Side-chain replacements in an antibody against dynein light chain

An antibody approaching this site on dynein light chain from Sordariomycetes faces mixed chemistry: a helix rich in acidic residues, strands bearing hydrophobic side chains, and loops carrying both kinds of charge. Covering such a surface strips water from polar groups, a cost that new contacts must repay. All structures and effects on binding described here are computed, not measured.

The target sequence is: MADAKSTSPAPREKLEAQVKSADMTEDMQQECIEVAQEAMAKFTIEKDIAQHIKRTFDERKGPTWHCIVGRNFGSFVTHETKHFIYFYLGHCAILLFKTQ

The starting antibody Fv is: VH: QVQLVQSGAEVKKPGASVKVSCKASGYSFDSSFMPWVRQAPGQGLEWMGRILPVFESIKYAPRLQDRVTMTRDTSTSTVYMELSSLRSEDTAVYYCARIRYAIYTDRQPRSYWGQGTTVTVSS VL: DVVMTQSPLSLPVTLGQPASISCKSSQSLLDSEGYSYLNWFQQRPGQSPRRLIYKASNRASGVPDRFSGSGSGTDFTLKISRVEAEDVGVYYCMQYTVEPRTFGQGTRLEIK

The predicted pose of the binder on its target:
């Protein structure tokens, strides 16, 4: 539900507008974004990025977290209430959620 | 040092629109949420919505969602709040803020507020 | 919308004495992990709001330890152990468990 201002920026520098989908508190969203940024600074392979994010959240928040990183994918998952986020960061689509 | 500097006071007629700017100095946009809150004269605080400027991810208060638009300009580190179809009850001081939450790696984060922008709606 | 009800709305206090402000929410603010998403803000005369307490009981950066928050679920309290002259202003609780975020009516603290 973003209501972007119309401008004339260089279109190729603008990342695809994406609907951010989150069932997650803002403090946890902030942390997720920062952990994802850290993972993308350390790793280039999508699997390694996902592993870093998942393991970090398991350690900090308790198991069991699941993370998928890719460019284009569909998903339909069941998750613990208030423990789901889907967002894009750079070239990656990142899905992170917790089950029992 | 991070500061949020808002645009100056505005006087508007009913039915007009107002666009308030909030310029962040001392940092580039990051994972921080930036809410807008208003305060009518002699009244309490009302949350209007917030933007997460790194993604332009926005949530509006349902009561205002048909009239409020939040945007950002990353090149100038500025967020904007535009309120259309102004009414006298929209007379208020409008605040932007940059909110950080305590997380595992930062237990005492700082948050910052703009100085406020007075918008007066009168005929 | 979650209704936040503060009491008292006006709180005259003698300098150096304690003060206590109550905030009640119309529904529980608990998450599944037992945290209550409740802020306390201070607004000094003519100034922007300032966050004092987050998650019901945690002091924000730079907030003196004479301020403390307590409570869980629906009932919350802000306490000032010794009121100082600079504490004059309006205090607001705010819930951020659900959207829209909602504030209490405010409690005006005055030195009598």
């Amino acid at each position: 539900m973003a209501d972007a201002k119309s401008t004339s920026p260089a279109p190729r520098e603008k990342l695809e507008a994406q609907v951010k989908s989150a069932d997650m508190t803002e403090d946890m969203q902030q942390e997720c974004i920062e952990v994802a940024q850290e993972a993308m600074a350390k790793f280039t392979i999508e699997k390694d990025i996902a592993q870093h994010i998942k393991r970090t959240f398991d350690e900090r928040k308790g198991p069991t977290w699941h993370c998928i990183v890719g460019r284009n994918f569909g998903s339909f998952v069941t998750h613990e209430t208030k423990h789901f986020i889907y967002f894009y960061l750079g070239h990656c689509a990142i899905l992170l959620f917790k089950t029992q | 040092q991070v500061q949020l500097v808002q645009s100056g006071a505005e006087v508007k007629k009913p039915g007009a629109s107002v666009k308030v700017s909030c310029k962040a100095s001392g940092y580039s946009f990051d994972s921080s949420f930036m809410p807008w809150v208003r305060q009518a004269p002699g009244q309490g605080l009302e949350w209007m919505g917030r933007i997460l400027p790194v993604f332009e991810s926005i949530k509006y208060a349902p009561r205002l969602q048909d009239r409020v638009t939040m945007t950002r300009d990353t090149s100038t580190s500025t967020v904007y709040m535009e309120l259309s179809s102004l009414r006298s009850e929209d007379t208020a001081v409008y605040y932007c803020a940059r909110i950080r939450y305590a997380i595992y790696t930062d237990r005492q984060p700082r948050s910052y507020w703009g100085q406020g922008t007075t918008v007066t709606v009168s005929s | 919308d979650v209704v936040m009800t503060q009491s008292p709305l006006s709180l005259p206090v003698t300098l150096g004495q304690p003060a206590s402000i109550s905030c009640k929410s119309s529904q529980s603010l608990l998450d599944s992990e037992g945290y209550s998403y409740l802020n306390w803000f201070q607004q000094r005369p003519g100034q922007s709001p300032r966050r004092l307490i987050y998650k019901a009981s945690n002091r924000a950066s730079g907030v003196p330890d004479r301020f403390s928050g307590s409570g869980s679920g629906t009932d919350f309290t802000l306490k000032i152990s010794r009121v100082e002259a600079e504490d004059v202003g309006v205090y607001y609780c705010m819930q951020y468990t659900v959207e829209p975020r909602t504030f209490g009516q405010g409690t005006r603290l005055e030195i009598k």

Numbering runs sequentially along each chain and follows no antibody convention. The labels heavy-chain and light-chain always mean the antibody. Each step is compared with the parent sequence, the best design up to that point.

The first step is heavy-chain S57D in CDR-H2, where serine rests against target Lys20. Once S57D is made, the predicted interaction is severely undermined, and the parent sequence stays. The variant cannot be placed reliably on the target. An aspartate near a lysine might look attractive, and the contacts do not explain the loss.

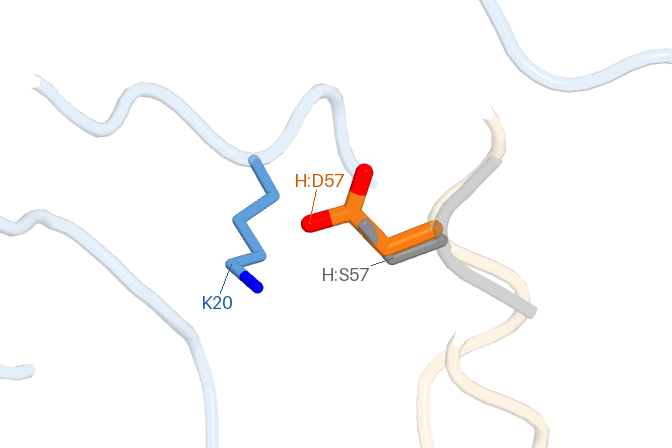
Heavy-chain S57D is overlaid on the parent pose, with the old side chain gray, the new one orange and target Lys20 blue. In every panel, a dashed line is a polar contact in that particular model; some don't hold up in repeat predictions, and the text doesn't count them.

Heavy-chain Y101R alters a CDR-H3 tyrosine that lies against target Glu26 and Asp27, hydrogen-bonds to Glu26 and makes a backbone hydrogen bond with Gln30. When Y101R is introduced, the modelled complex is far weaker, with no dependable pose, so tyrosine stays. Positive charge alone apparently cannot substitute for the ring's fit against this acidic helix.

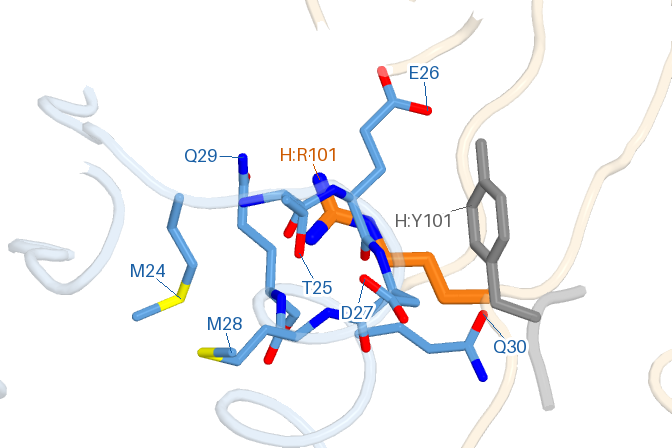
Heavy-chain Y101R is overlaid on the parent pose beside target Met24 through Gln30.

The next step combines heavy-chain Y101N + light-chain E33N. The tyrosine holds the same helix contacts, while the CDR-L1 glutamate hydrogen-bonds to target His83 and forms a salt bridge with target Lys98. The prediction flags a large possible affinity loss, and neither replacement is kept. No trustworthy pose emerges. Losing either the ring or the charge pair could be responsible.

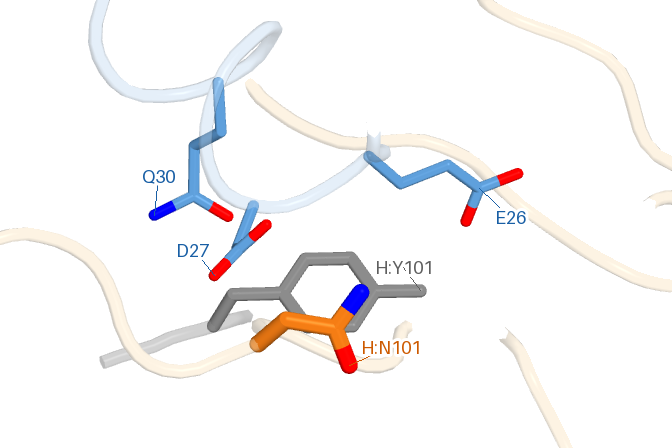
Heavy-chain Y101N is overlaid on the parent pose near target Glu26, Asp27 and Gln30.

Light-chain T97L + V98D changes neighbours in CDR-L3. The threonine makes a backbone hydrogen bond with target Lys82, and the valine has no consistent partner. Once both replacements are made, the predicted interaction is greatly strengthened, and this becomes the parent sequence. Leu97 keeps the backbone bond and leans against the lysine, while Asp98 forms a salt bridge with it. The pose shifts, and light-chain Tyr37 gains a hydrogen bond to target Thr25. Lysine has a hydrocarbon stem and a charged tip, so the pair plausibly satisfies both parts, though neither replacement can be credited alone.

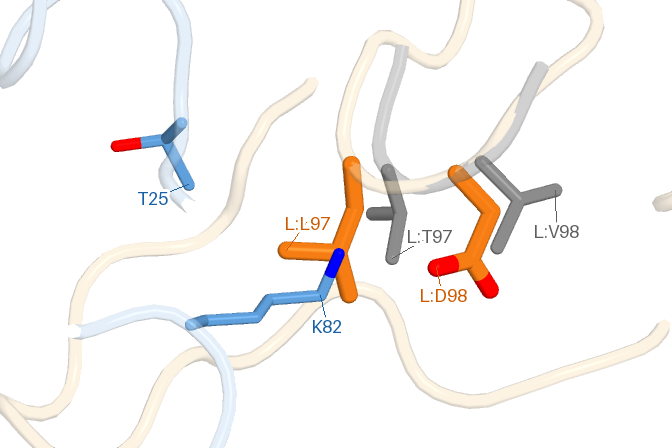
Light-chain T97L + V98D is shown with target Thr25 and Lys82.

Heavy-chain R100L + Y101T returns to CDR-H3. The arginine touches target Gln30 and pairs with Glu34, while the tyrosine spans target Glu26, Asp27 and Gln30. When the pair is introduced, the computed complex is far weaker, and the parent sequence stands. The pose is uncertain, but giving up a salt bridge and a hydrogen-bonding ring together probably removes too much of the hold on the helix.

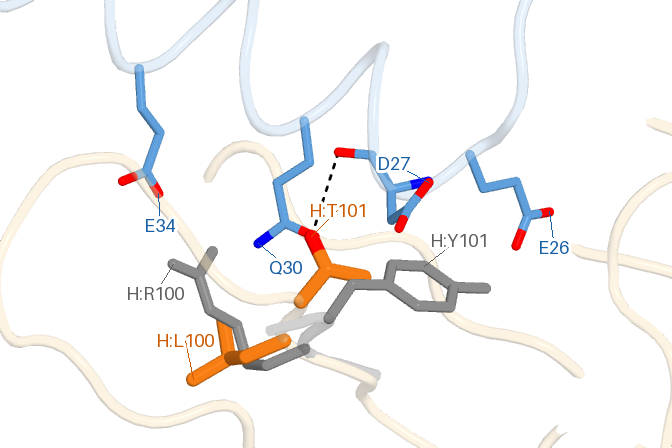
Heavy-chain R100L + Y101T is shown with target Glu26, Asp27, Gln30 and Glu34.

Heavy-chain V54G removes a CDR-H2 side chain that has no persistent target contact. The flag here is a large possible loss of predicted affinity, so valine stays. The variant has no reliable placement, and no lost contact accounts for that. Glycine's backbone freedom may change how the loop sits.

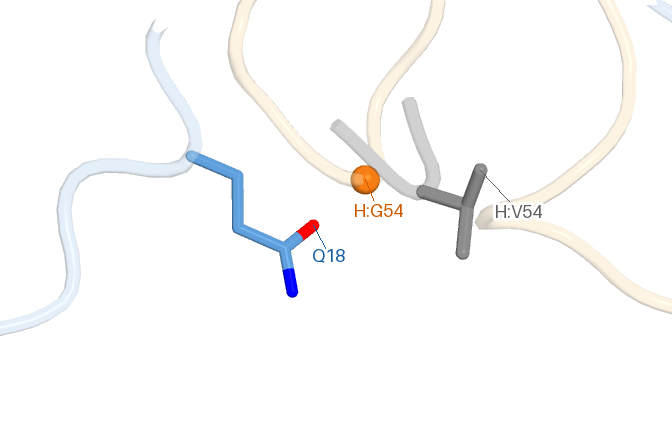
Heavy-chain V54G is overlaid on the parent pose near target Gln18.

Heavy-chain V54D + R100K changes that same valine along with the arginine that meets target Gln30 and Glu34. Once these are made, the modelled interaction is badly undermined, and both are dropped. There is no credible pose to inspect. Lysine keeps the charge but lacks arginine's broad hydrogen-bonding end, and aspartate adds charge near an acidic target, so either could contribute.

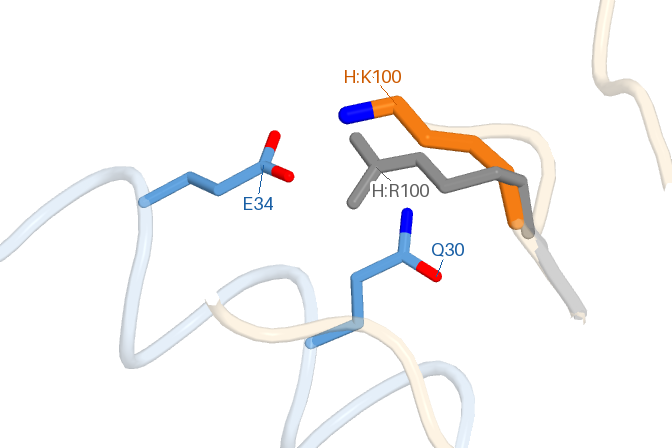
Heavy-chain R100K is overlaid on the parent pose beside target Gln30 and Glu34.

Heavy-chain I103T changes a CDR-H3 isoleucine lying against target Glu31. When I103T is introduced, the predicted complex is tighter, and the replacement joins the parent sequence. Threonine touches the same glutamate, with no new hydrogen bond evident. A smaller, more polar side chain is probably an easier neighbour for a carboxylate that prefers to stay hydrated.

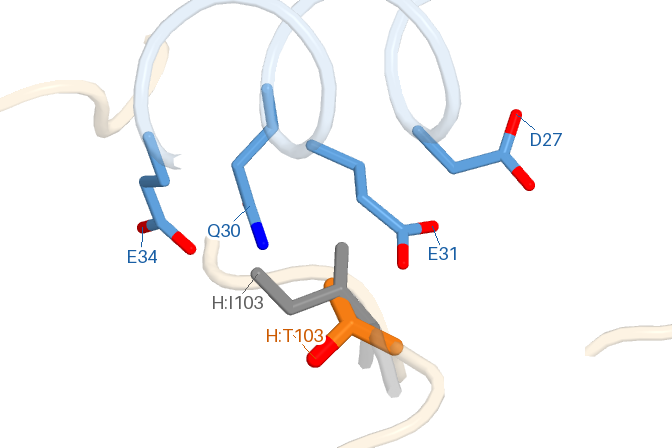
Heavy-chain I103T is shown with target Asp27, Gln30, Glu31 and Glu34.

Heavy-chain F33D replaces a CDR-H1 ring that covers target Glu26 and Gln29. The computation flags a large possible affinity loss, and phenylalanine is retained. The new aspartate puts its negative charge close to target Glu26, and heavy-chain Arg50 loses its salt bridge to that residue. Repulsion likely compounds the loss of the ring by disturbing a neighbouring charge pair.

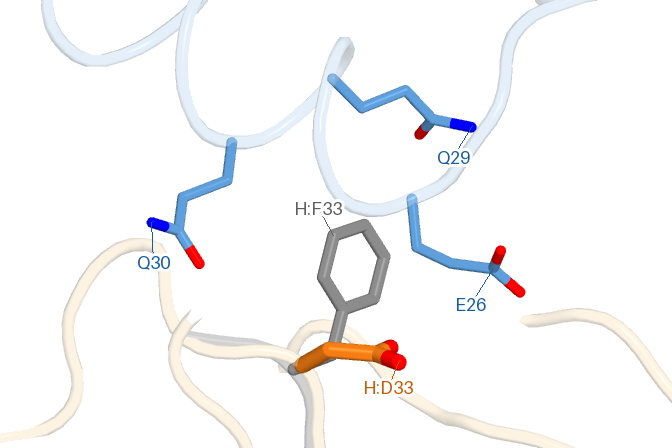
Heavy-chain F33D is shown with target Glu26, Gln29 and Gln30.

Heavy-chain F55D alters the CDR-H2 ring nestled among target Ala17, Val19, Ile33 and Phe87. Once F55D is made, the predicted interaction is sharply undermined, and the parent sequence stays. Aspartate touches target Gln18 and hydrogen-bonds to the Val19 backbone. Heavy-chain Val54 now reaches target Glu16, while heavy-chain Ser57 loses target Val19. The new polar bond seems poor compensation for leaving a hydrophobic patch uncovered.

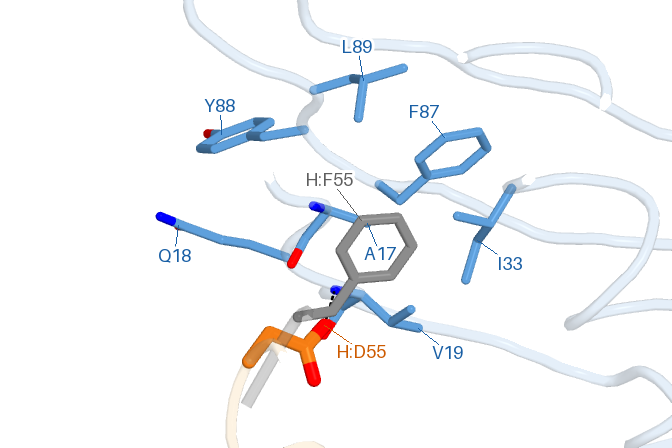
Heavy-chain F55D is shown with target Ala17 through Val19, Ile33 and Phe87 through Leu89.

Heavy-chain S57L + R107Y changes a serine that now sits against target Val19 and a CDR-H3 arginine with no lasting target contact. When both are introduced, the modelled complex is weaker, and neither is kept. Leu57 only grazes target Gln29, and Tyr107 finds no regular partner. The lost valine contact is a plausible cause, although this step cannot separate the replacements.

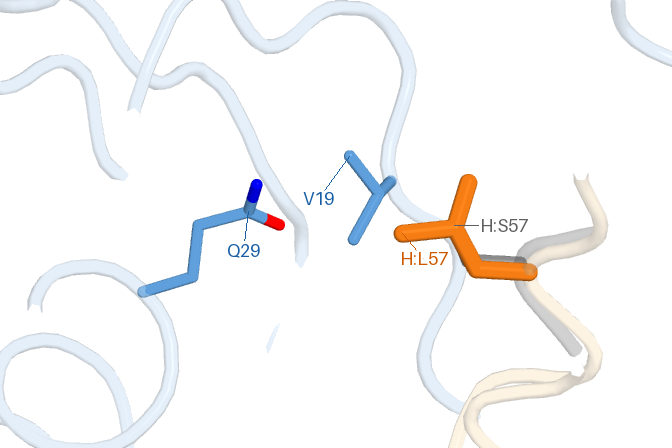
Heavy-chain S57L is shown with target Val19 and Gln29.

Heavy-chain F55L + Y101H changes the ring on the hydrophobic patch and the ring over target Glu26, Asp27 and Gln30. The flag is for little or no change in predicted affinity, so the parent sequence stands. Leucine covers the same patch plus target Gln18, and heavy-chain Leu52 gains contact with target Ile33. Histidine keeps the tyrosine's hydrogen bonds and still lies against target Glu26 and Asp27. Each seems to preserve the essential chemistry, though a gain at one position could mask a loss at the other.

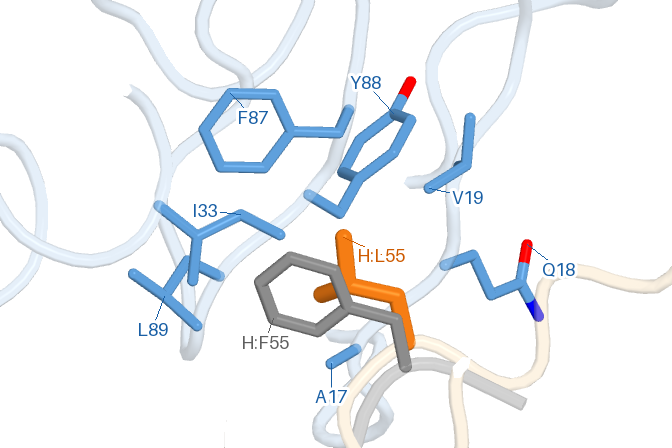
Heavy-chain F55L is shown with target Ala17 through Val19, Ile33 and Phe87 through Leu89.

Heavy-chain F33S + Y104F alters the phenylalanine over target Glu26 and Gln29 and a CDR-H3 tyrosine against target Arg60. Once the pair is made, the computed interaction is undermined, and both are set aside. Ser33 hydrogen-bonds to target Glu26, and Phe104 keeps the arginine contact. Heavy-chain Arg50 and Phe55 gain contacts, but heavy-chain Ser31, heavy-chain Arg100 and light-chain Leu97 lose their packing with target Ile33, Gln30 and Lys82, respectively. Removing the ring at position 33 may loosen the fit, although Y104F could share the blame.

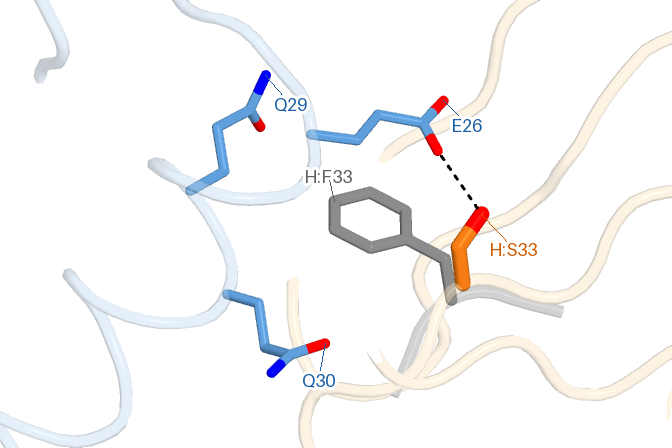
Heavy-chain F33S is shown with target Glu26, Gln29 and Gln30.

Heavy-chain S57L now comes alone, replacing the serine beside target Val19. When it is introduced, the predicted complex is weaker, and serine stays. Leucine again gives up the valine and merely brushes target Gln29. This replacement is therefore enough to cause a loss without R107Y, perhaps because the larger side chain does not fit where serine sits.

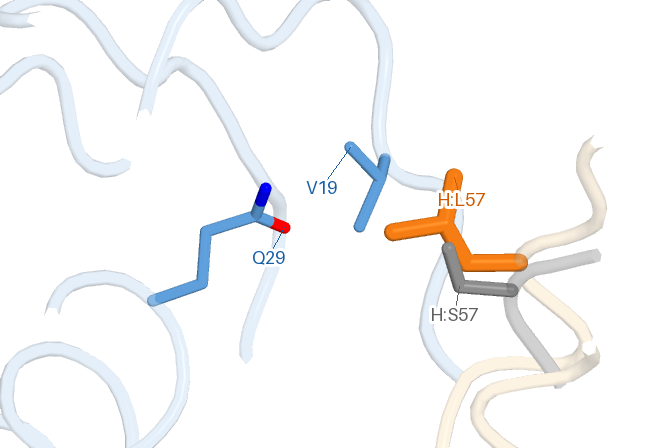
Heavy-chain S57L is shown beside target Val19 and Gln29.

Heavy-chain F55I revisits the ring among target Ala17, Val19, Ile33 and Phe87. The prediction flags essentially unchanged affinity, and the parent sequence is retained. Isoleucine reaches only Ile33 and Phe87 of that patch, while heavy-chain Leu52 also meets Ile33. At target Glu80, a hydrogen bond from light-chain Ser32 and an unfavourable approach by light-chain Glu33 both disappear. These changes may balance, suggesting that hydrophobic character matters more than aromaticity at position 55.

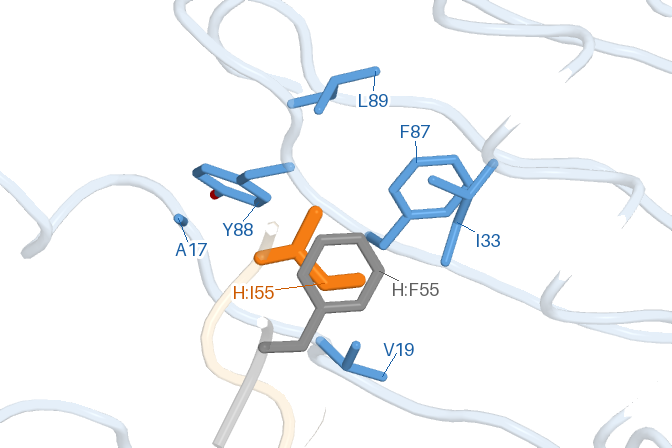
Heavy-chain F55I is shown with target Ala17, Val19, Ile33 and Phe87 through Leu89.

Heavy-chain V54G recurs in a parent sequence that now carries I103T, where the valine just brushes target Ala17. Once V54G is made, the predicted interaction is strengthened, and it is carried forward. Glycine has the same marginal contact, but heavy-chain Phe55 gains a backbone-to-backbone hydrogen bond with target Val19, and heavy-chain Glu56 meets target Gln18. Flexibility may let the loop settle against the strand. The contacts do not explain why the same replacement fares so badly without I103T, so the benefit should not be assumed in other backgrounds.

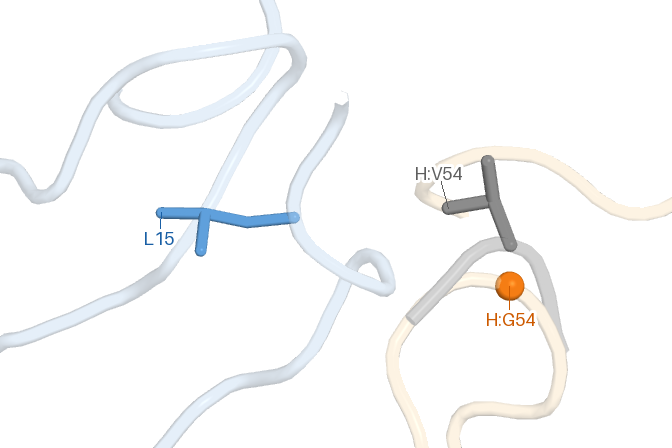
Heavy-chain V54G is shown with target Leu15.

Heavy-chain S31P + F55W changes a CDR-H1 serine that touches target Ile33 and hydrogen-bonds to Glu34. The phenylalanine now contacts target Ala17, Gln18, Val19, Ile33 and Leu89, besides making its backbone bond. When both are introduced, the modelled complex is far weaker, and neither is kept. Proline rests against target Gln30, Ile33 and Glu34 without the hydrogen bond, and tryptophan only skims target Gln18. An oversized ring, a constrained CDR-H1 or both could be the cause.

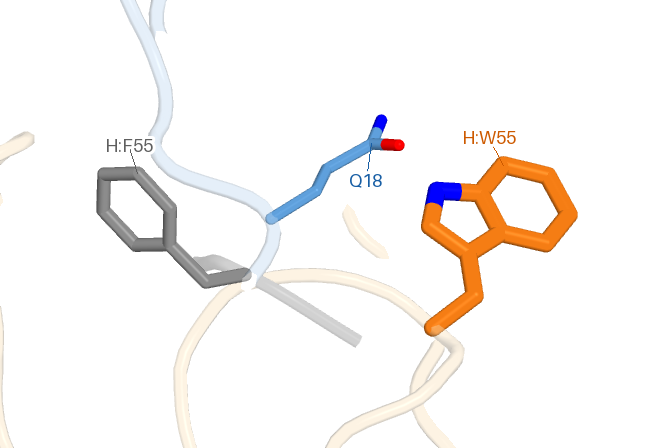
Heavy-chain F55W is shown near target Gln18, with the parent antibody overlaid on the new pose.

The best design overall carries light-chain T97L + V98D and heavy-chain V54G + I103T, and is predicted to bind far better than the start.

Its sequence is: VH: QVQLVQSGAEVKKPGASVKVSCKASGYSFDSSFMPWVRQAPGQGLEWMGRILPGFESIKYAPRLQDRVTMTRDTSTSTVYMELSSLRSEDTAVYYCARIRYATYTDRQPRSYWGQGTTVTVSS VL: DVVMTQSPLSLPVTLGQPASISCKSSQSLLDSEGYSYLNWFQQRPGQSPRRLIYKASNRASGVPDRFSGSGSGTDFTLKISRVEAEDVGVYYCMQYLDEPRTFGQGTRLEIK

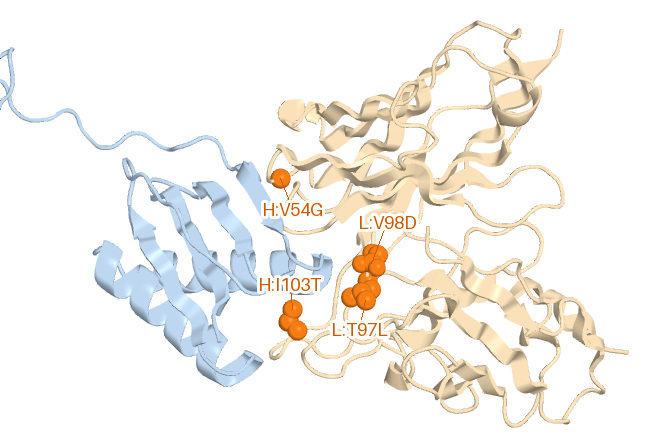
The whole final complex is shown with the target pale blue, the antibody pale orange and side chains that differ from the start as orange spheres.

Along the target's acidic helix, the predictions favour positive charges supported by rings. Heavy-chain Arg50 and light-chain Arg101 pair with target Glu26, light-chain Lys55 with target Asp27, and heavy-chain Arg100 with target Glu34, which also accepts a hydrogen bond from heavy-chain Ser31. In the heavy chain, the preferred residues are phenylalanine at 33, a hydrogen-bonding ring at 101 (tyrosine, or possibly histidine) and threonine over isoleucine at 103.

On the target's hydrophobic patch, they favour phenylalanine or a medium-sized aliphatic residue at heavy-chain 55, with small, neutral serine at 57 and, in the Thr103 background, glycine at 54. At target Lys82, they favour a nonpolar side chain beside an acidic one, as light-chain Leu97 and Asp98 provide. They disfavour aspartate at heavy-chain 33, 55 or 57, leucine at 57, and every tested variant that removes the ring at 33 or 101.